Shaping a nanobody against a LysR substrate-binding domain

A phenylalanine, flanked by threonines on a beta strand, is the only aromatic residue in the site we are looking at. It belongs to a LysR substrate-binding domain-containing protein from Secundilactobacillus paracollinoides, and our binder is a nanobody. Every structure and outcome here is a computational prediction, with no experiment to confirm it.

The target, possibly one domain of the full protein: MTPTAAGRAILKEAQTIFTGVDAIKQIAEAQRGHAQVAFACLPCLNDWVIPNTLCQLRQSLPELAVSTTTANSGAIVDQVRADGVPFDIVIQDADDGQHRGVTYQPLFQDQYVLYVGRRSPLYGREMITYADVLAQPYIAYRDEFQTRNGGLTAMIAQRPRPNVQFRTDSLAVMKHLIASDDYVAFFPRYMSQQDSYLQSGAIQRLTVVDQPLTFTVSVVRRRQVALSSQETGVIENLEKVIRSAKLNPTDLKEGVPLSQN

The starting nanobody: QVQLVESGGGLVQAGGSLRLSCAASGFTFSINQMGWYRQAPGKQRELVAAILPDDSTYYADFVKGRFTISRGNAKNTVYLQMNSLSVEDTAVYYCATYYQGPGVPYAKDYWGQGTQVTVSS

Co-folded model of the target and the binder:
Amino acid sequence: MTPTAAGRAILKEAQTIFTGVDAIKQIAEAQRGHAQVAFACLPCLNDWVIPNTLCQLRQSLPELAVSTTTANSGAIVDQVRADGVPFDIVIQDADDGQHRGVTYQPLFQDQYVLYVGRRSPLYGREMITYADVLAQPYIAYRDEFQTRNGGLTAMIAQRPRPNVQFRTDSLAVMKHLIASDDYVAFFPRYMSQQDSYLQSGAIQRLTVVDQPLTFTVSVVRRRQVALSSQETGVIENLEKVIRSAKLNPTDLKEGVPLSQN
Amino acid sequence: QVQLVESGGGLVQAGGSLRLSCAASGFTFSINQMGWYRQAPGKQRELVAAILPDDSTYYADFVKGRFTISRGNAKNTVYLQMNSLSVEDTAVYYCATYYQGPGVPYAKDYWGQGTQVTVSS
């Protein structure tokens, strides 16, 4: 439905009002000495990276109120661009942040691995090929392999897509079905470091040796806008968690246009 | 610049051995996966062997224990020792890596120029 000219004018004024309300709230909160930071992140970070960061923040910045939400990368970048949140944590993809308004600060790099359960014919192997993955029933997260843009879909753009037989937006549902049935799925390797399914052997991670699916996890923020000391403190504690977990460093450089190198 | 240069190919009789070498430069060798691929005339390029940063190795089923991949991090070189060669092993052998360089969002594959291995009966 297309708004009328009057409808468009009303929407413009409403957006101005909401922006002003948010600014007033931030001023009032700063005056009371109760700083707040809100950010969004990818769901795969919630297994241990985000919880460990929040635990660290309780010790290092005990007066700071922190809230987190979960969204896909596209929604996260849109929120940062629209000044809805000061920064977010994303998997950085081919959309290099040279879109007007955002830039990326790399944190670490990793790769996807294949999760398999005991009922999969691949269980007991440590290294496989991409052809082995194609032979298995696959459970997909959200819109994986349905669009060309971003994430795993972009990484395999020149390869056949997995045999998706089930789709969900729940990582918990995915892991349960992998553990109890013969479905397989790609998961970020860093998730497996503190995953009870792998500790028990109900799920095994496998390396795909002829298609390493390497990615970088980054902070996304508005270009040319300074973060507060509280926001910087959140990122610093996240970086401490990453270092203590010995996640791989990245060769990506802060602020360098990705498509021009 | 990422560069991969293969050597050690040549003509060998069936049952013989060859050792291929791949000198690598332009990236951090010790933390990147290295692989050997081959392509025979009229066929698609296929993985022969891979070595991961932790020195874990993978071999295609057709290798049947005849080949060994290894690497020397001090020399930035990956090797393929090929024993018990047969005419079916005749191909151009390529060294490859996946590397994510500065300023790119995903890793790219990089290939050497290849070295010819010809096995005569």
């Amino acid at each position: 439905m297309t708004p009328t000219a009057a409808g468009r004018a009303i929407l413009k004024e409403a957006q101005t009002i909401f922006t002003g309300v948010d600014a007033i709230k931030q001023i009032a909160e700063a005056q009371r000495g109760h700083a707040q930071v809100a950010f969004a992140c990818l769901p795969c970070l919630n297994d241990w990276v985000i919880p460990n960061t929040l635990c660290q923040l309780r010790q290092s910045l005990p007066e700071l109120a922190v809230s987190t939400t979960t969204a896909n990368s596209g929604a996260i970048v849109d929120q940062v661009r629209a000044d809805g949140v000061p920064f977010d944590i994303v998997i950085q993809d081919a959309d290099d942040g040279q879109h007007r308004g955002v830039t990326y600060q790399p944190l670490f790099q990793d790769q996807y691995v294949l999760y398999v359960g005991r009922r999969s014919p691949l269980y007991g192997r440590e290294m496989i090929t991409y052809a082995d993955v194609l032979a298995q029933p696959y459970i997909a997260y959200r819109d994986e392999f349905q669009t060309r843009n971003g994430g795993l879909t972009a990484m395999i753009a020149q390869r056949p897509r997995p045999n998706v037989q089930f789709r969900t937006d729940s990582l918990a549902v995915m892991k349960h079905l992998i553990a109890s049935d013969d479905y397989v799925a790609f998961f970020p390797r860093y998730m497996s470091q503190q995953d009870s399914y792998l500790q028990s052997g109900a799920i095994q991670r496998l390396t795909v040796v002829d298609q390493p699916l390497t990615f970088t996890v980054s902070v996304v923020r508005r270009r040319q806008v300074a973060l507060s000391s509280q926001e910087t403190g959140v990122i610093e504690n996240l970086e401490k968690v990453i270092r203590s977990a010995k996640l791989n460093p990245t060769d990506l450089k802060e602020g360098v246009p990705l498509s021009q190198n | 610049q990422v560069q991969l240069v293969e050597s050690g190919g040549g003509l060998v009789q069936a049952g013989g051995s060859l050792r291929l070498s791949c000198a690598a430069s332009g990236f951090t060798f010790s933390i990147n996966q290295m692989g050997w691929y081959r392509q025979a005339p009229g066929k698609q390029r296929e993985l022969v062997a891979a070595i991961l940063p932790d020195d874990s190795t993978y071999y295609a089923d057709f290798v049947k224990g005849r080949f060994t991949i290894s690497r020397g991090n001090a020399k930035n070189t990956v090797y393929l020792q090929m024993n018990s060669l047969s005419v079916e092993d005749t191909a151009v052998y390529y060294c490859a890596t996946y590397y994510q360089g500065p300023g790119v969002p995903y890793a790219k594959d990089y290939w050497g120029q290849g070295t010819q291995v010809t096995v005569s009966s």

Numbering runs sequentially along each chain and follows no antibody scheme. At the start, the binder's CDR1 reaches target Val209, and CDR2 rests on the loop around target Met127. CDR3 stretches from target Pro212 across to Asp93, Ala94 and the helix carrying Met155. Our phenylalanine is target Phe215.

1. We begin with Gln33→Trp in CDR1 and Ala107→His in CDR3, and computed binding goes down sharply. Originally, Gln33 hydrogen-bonds to the backbone of target Val209, while Ala107 just grazes target Thr214. The variant cannot be placed reliably on the target. Both new side chains are larger, so crowding is plausible, but we cannot say which is responsible. We keep the starting design.

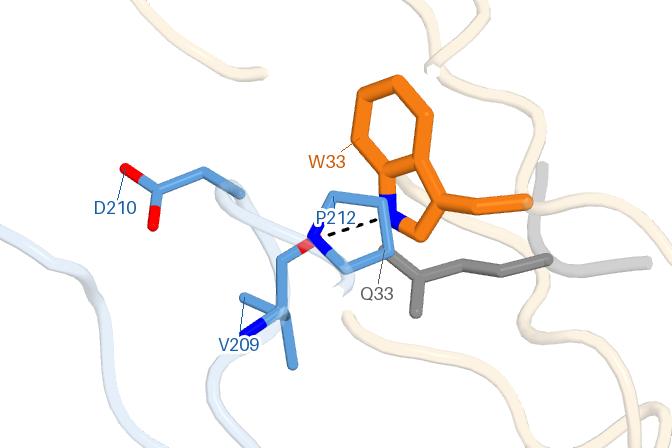
Gln33→Trp near target Val209, Asp210 and Pro212, with the old side chain in gray, the new one in orange and target residues in blue. Throughout, dashed lines are the polar contacts of just the one model drawn; the text counts only contacts that most of the models share.

2. Tyr58→Lys in CDR2, together with Tyr106→Asp in CDR3, is predicted to weaken binding greatly. Tyr58 lies against target Met127, Thr129 and Val209. Tyr106 rests on target Asp93, Ala94 and Met155 and hydrogen-bonds to the backbone of Gly151. Again, no dependable binding arrangement emerges. Charged side chains probably replace these rings poorly, and an aspartate could be repelled by target Asp93, though the two effects cannot be separated.

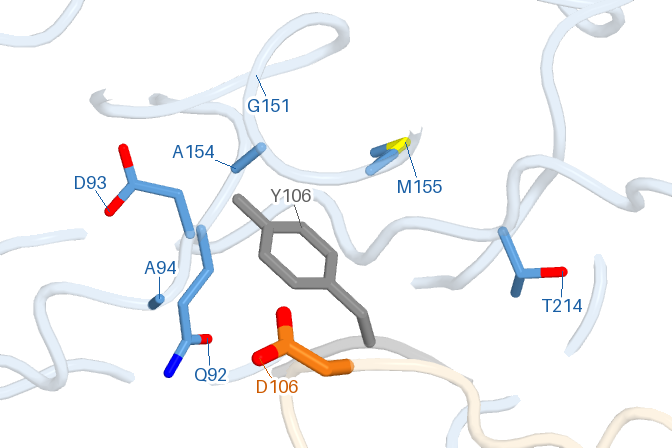
Tyr106→Asp, overlaid on the earlier design's pose, among target Asp93, Ala94, Gly151 and Met155.

3. With the single CDR3 mutation Gln100→Leu, the modelled interface improves greatly. Glutamine makes a hydrogen bond to target Thr216; leucine gives it up and settles against target Gln109, Thr214 and Phe215. Binder Tyr106 now reaches Phe215 too. The likely lesson is that covering this strand surface with a nonpolar side chain is worth more than a hydrogen bond for which water can compete. This becomes the best design so far.

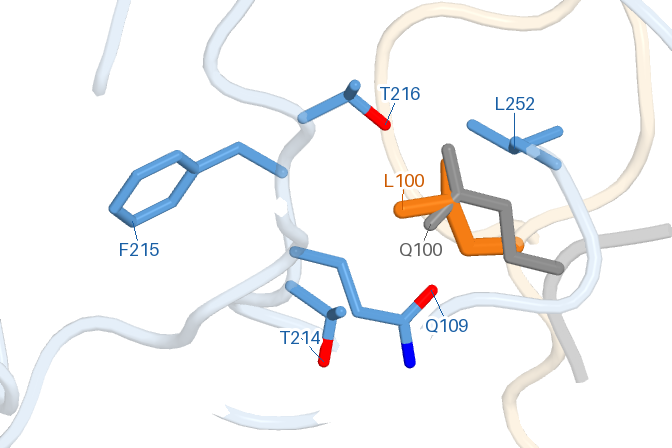
Gln100→Leu beside target Gln109, Thr214, Phe215 and Thr216.

4. Next come Tyr106→Met and Ala107→Ser, a pair that is expected to hurt. Methionine touches target Asp93, Gly151 and Met155, but lacks the tyrosine's hydrogen bond to Gly151 and its packing against Ala154 and Phe215. Serine keeps the backbone pairing that Ala107 now has with target Thr214 and adds a hydrogen bond there. Even with other gains, such as binder Tyr98 meeting target Gln211, losing the tyrosine may cost too much. Neither mutation is kept.

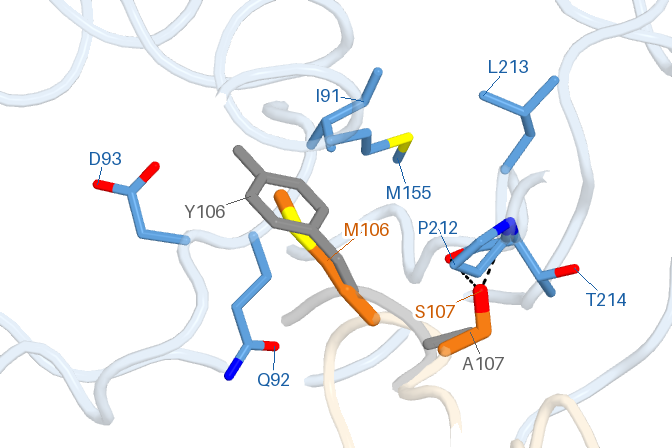
Tyr106→Met and Ala107→Ser with target Asp93, Met155 and Thr214.

5. When we try Phe27→Asn and Gln33→Asp in CDR1, the modelled interface deteriorates severely. Phe27 has no lasting contact with the target, whereas Gln33 touches target Val209 and bonds to its backbone. The variant finds no convincing placement. Aspartate is shorter and cannot donate a hydrogen bond as glutamine does, and removing Phe27 might also disturb the loop's shape.

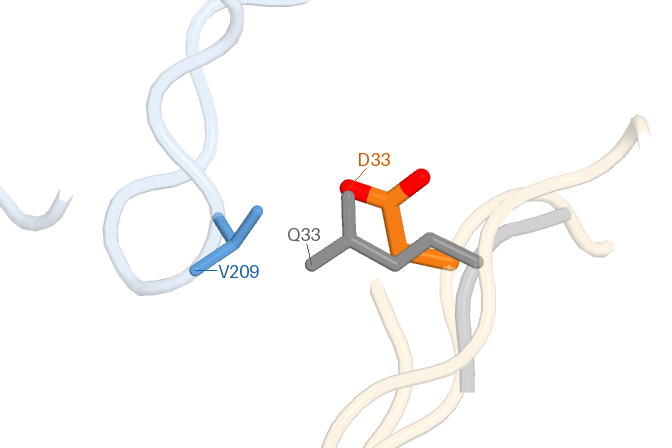
Gln33→Asp, overlaid on the earlier design's pose, next to target Val209.

6. Replacing two CDR3 prolines, Pro102→Ile and Pro105→Phe, sends computed binding far down. Position 102 trades a glancing contact with target Val256 for equally faint ones with Pro257 and Gln260. Phe105 retains the proline's packing on target Gln92, Asp93 and Ala94 and extends to Asp95, but the backbone hydrogen bond to target Thr216 disappears. A bulky ring or a less constrained loop could be the cause.

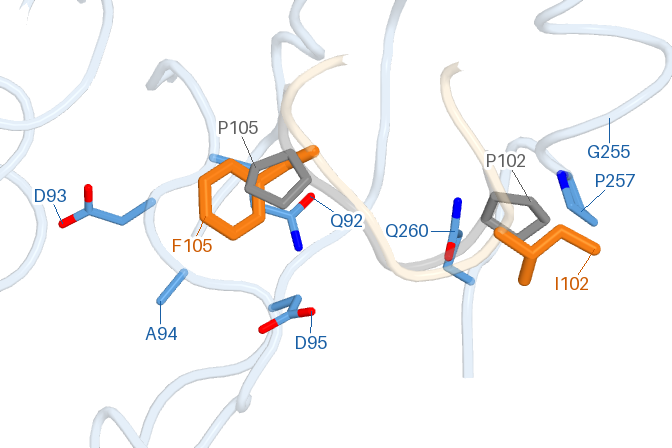
Pro105→Phe and Pro102→Ile with target Gln92, Asp93, Ala94, Asp95, Pro257 and Gln260.

7. Thr28→Ile in CDR1 and Tyr98→Phe in CDR3 leave computed binding about the same. Position 28, previously without a steady contact, now brushes target Asp251. Phe98 still lies on target Asp210 and Pro212, but has no hydroxyl to bond to the Asp210 backbone, and binder Pro105 loses its backbone bond to target Thr216. This suggests that neither bond is essential. The third variant remains the best design so far.

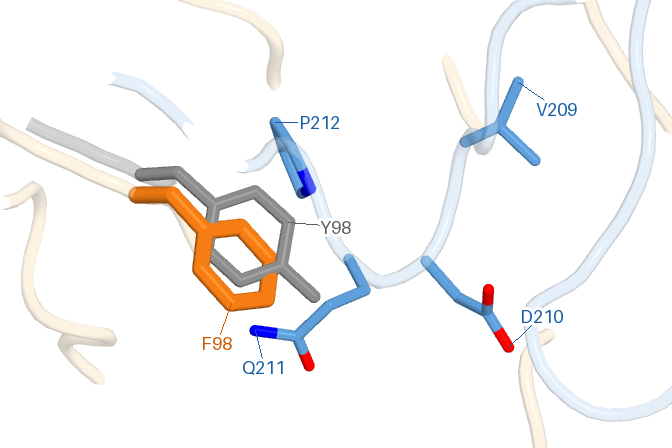
Tyr98→Phe beside the target loop from Val209 to Pro212.

8. The combination of Thr57→Met in CDR2 and Leu100→Thr is predicted to weaken binding. Either residue at 57 only skims target Met127. Thr100 keeps contact with target Gln109 and Thr214 but no longer reaches Phe215. The binder also shifts, bringing its Ala107 onto target Pro212 and costing its Tyr98 the packing on target Asp210. A smaller, more polar residue at 100 probably covers the strands less well.

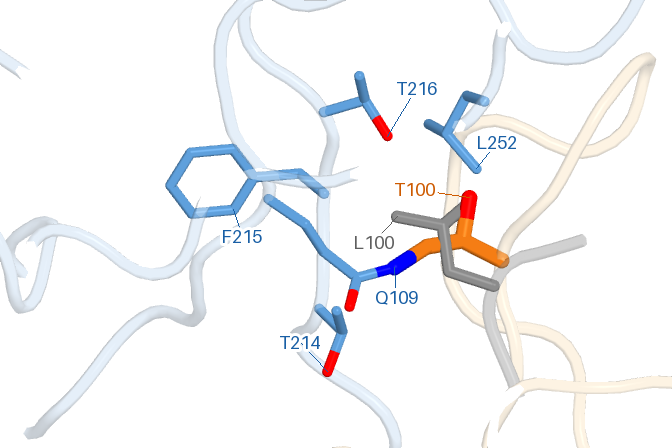
Leu100→Thr with target Gln109, Thr214, Phe215 and Thr216.

9. Asp55→Gly in CDR2, paired with the reversal Leu100→Gln, is expected to hurt. Position 55 has no stable target contact in either form. Glutamine recovers its hydrogen bond to target Thr216 and touches Thr214 and Phe215, but not Gln109. Binder Pro105 gives up target Gln92 and its backbone bond to Thr216, while CDR3 picks up target Leu258 and Ser259. The result agrees with the third variant, and leucine stays.

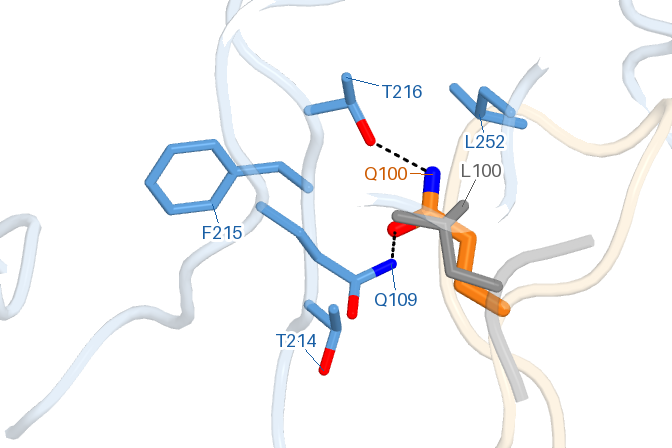
Leu100→Gln with target Gln109, Thr214, Phe215 and Thr216.

10. With Gly101→Pro alone, predicted binding is essentially unchanged. Neither residue at this CDR3 position holds a contact with the target, although binder Tyr106 gains one with target Asp93. The loop apparently tolerates a stiffer backbone here without profiting from it, and we continue with glycine.

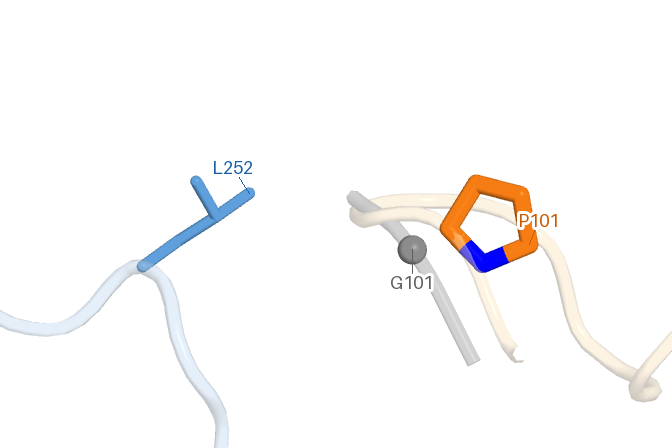
Gly101→Pro near target Leu252.

11. One position along, Pro102→Thr makes computed binding go down. Proline only grazes target Val256, and threonine only grazes Leu252, so the direct contacts explain little. Elsewhere, however, binder Leu100 loses target Phe215 and binder Tyr106 loses target Ala154. We can infer that this proline helps by holding the loop so that its neighbours pack well. It stays in place.

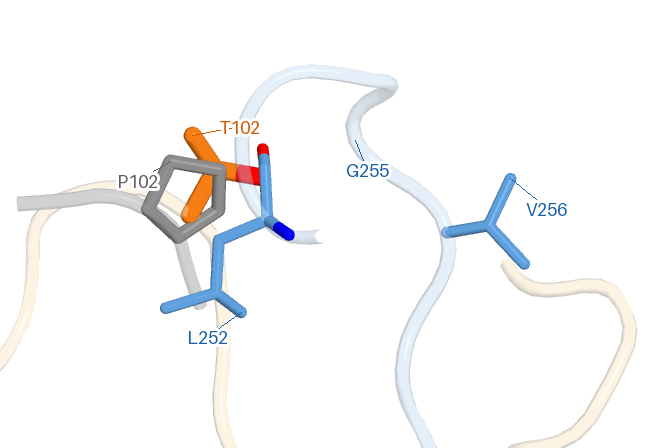
Pro102→Thr near target Leu252, Gly255 and Val256.

12. Now we take Leu52→Met in CDR2 with Tyr98→Ile, and the modelled interface improves. Methionine lies against target Met127, as leucine does. Isoleucine keeps target Pro212 but lets go of Asp210. The binder repositions, and its Asp109 arrives on Pro212. Meanwhile, binder Gln33 loses its packing on target Val209, and binder Pro105 loses target Gln92 and the backbone bond to Thr216. These contacts do not readily explain the gain; a snugger nonpolar fit at either mutated position is possible. Both mutations carry forward.

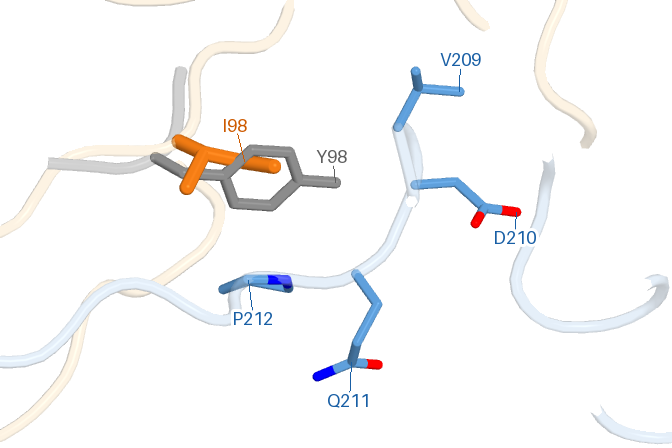
Tyr98→Ile beside target Val209, Asp210, Gln211 and Pro212.

13. On that background, Pro105→Ala and Asp109→Tyr in CDR3 are predicted to strengthen binding. Alanine preserves the packing against target Asp93 and Ala94. Where binder Asp109 touches only target Pro212, tyrosine also covers Asp210 and hydrogen-bonds to its backbone, as the binder shifts again. Notice that these are the contacts Tyr98 makes in the starting design. Restoring them while removing a negative charge near Asp210 may explain the gain, though the alanine could contribute. This is now the best design so far.

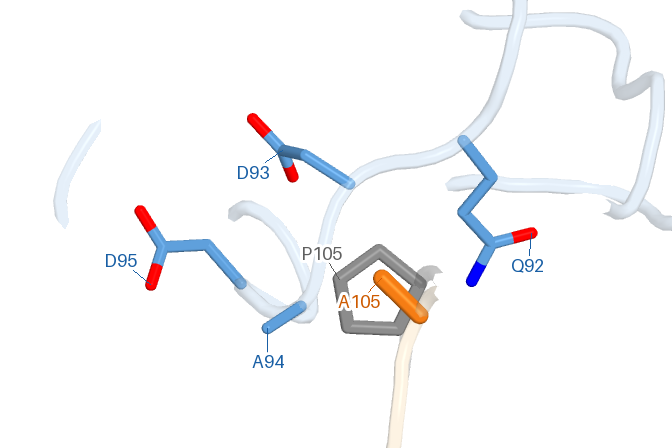
Pro105→Ala beside target Gln92, Asp93, Ala94 and Asp95.

14. Tyr109→Lys makes no appreciable difference to computed binding. Lysine keeps the hydrogen bond to the backbone of target Asp210 and the contact with Pro212, but loses the packing on Asp210 and comes close to target Arg159, another positive charge. An aromatic ring seems dispensable here if the side chain can reach the backbone and lie along the proline. We retain tyrosine.

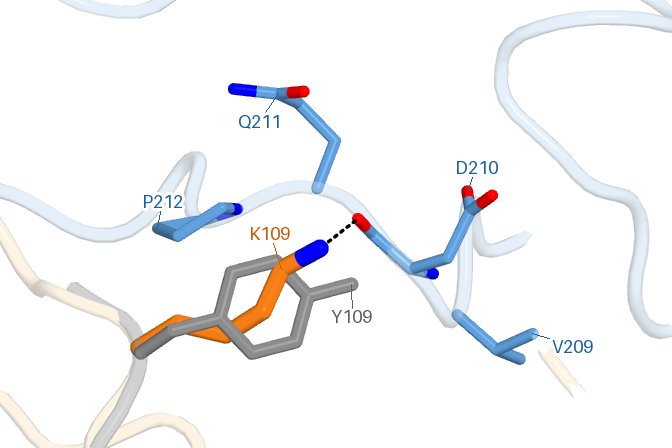
Tyr109→Lys beside the target loop from Val209 to Pro212.

The best design overall is the thirteenth variant, carrying Leu52→Met, Tyr98→Ile, Gln100→Leu, Pro105→Ala and Asp109→Tyr. Its predicted binding is far stronger than that of the starting nanobody, and its interface is modelled with confidence.

Its sequence: QVQLVESGGGLVQAGGSLRLSCAASGFTFSINQMGWYRQAPGKQRELVAAIMPDDSTYYADFVKGRFTISRGNAKNTVYLQMNSLSVEDTAVYYCATIYLGPGVAYAKYYWGQGTQVTVSS

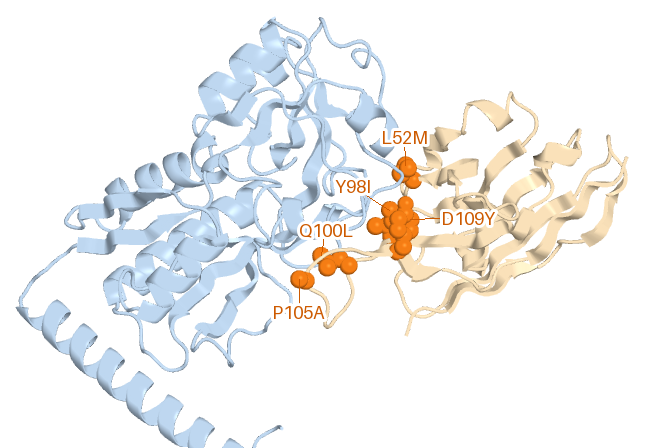
The whole final complex, with the target in pale blue, the binder in pale orange and side chains that differ from the start as orange spheres.

So what does this target want? The predictions favor nonpolar packing, supported by hydrogen bonds to the target's backbone. The clearest preference is for leucine at binder position 100, covering target Gln109, Thr214 and Phe215, with proline at 102 apparently shaping the loop. Nearby, they favor keeping Tyr106, which spans target Met155 and Phe215 and bonds to Gly151, between small residues at 105 and 107.

Around target Pro212, the favored design has a hydrophobic residue at binder position 98 and a long hydrogen-bond donor, tyrosine or lysine, at 109. Binder Met52 and Tyr58 cover target Met127, while binder Gln33 bonds to the backbone of target Val209. Most of these preferences come from paired mutations, so they are less certain than those at 100 and 102. With the same caution, the predictions argue against polar residues at 100, replacing Pro102, charges at 58 and 106, bulky rings at 105 and 107, and tryptophan or aspartate at 33.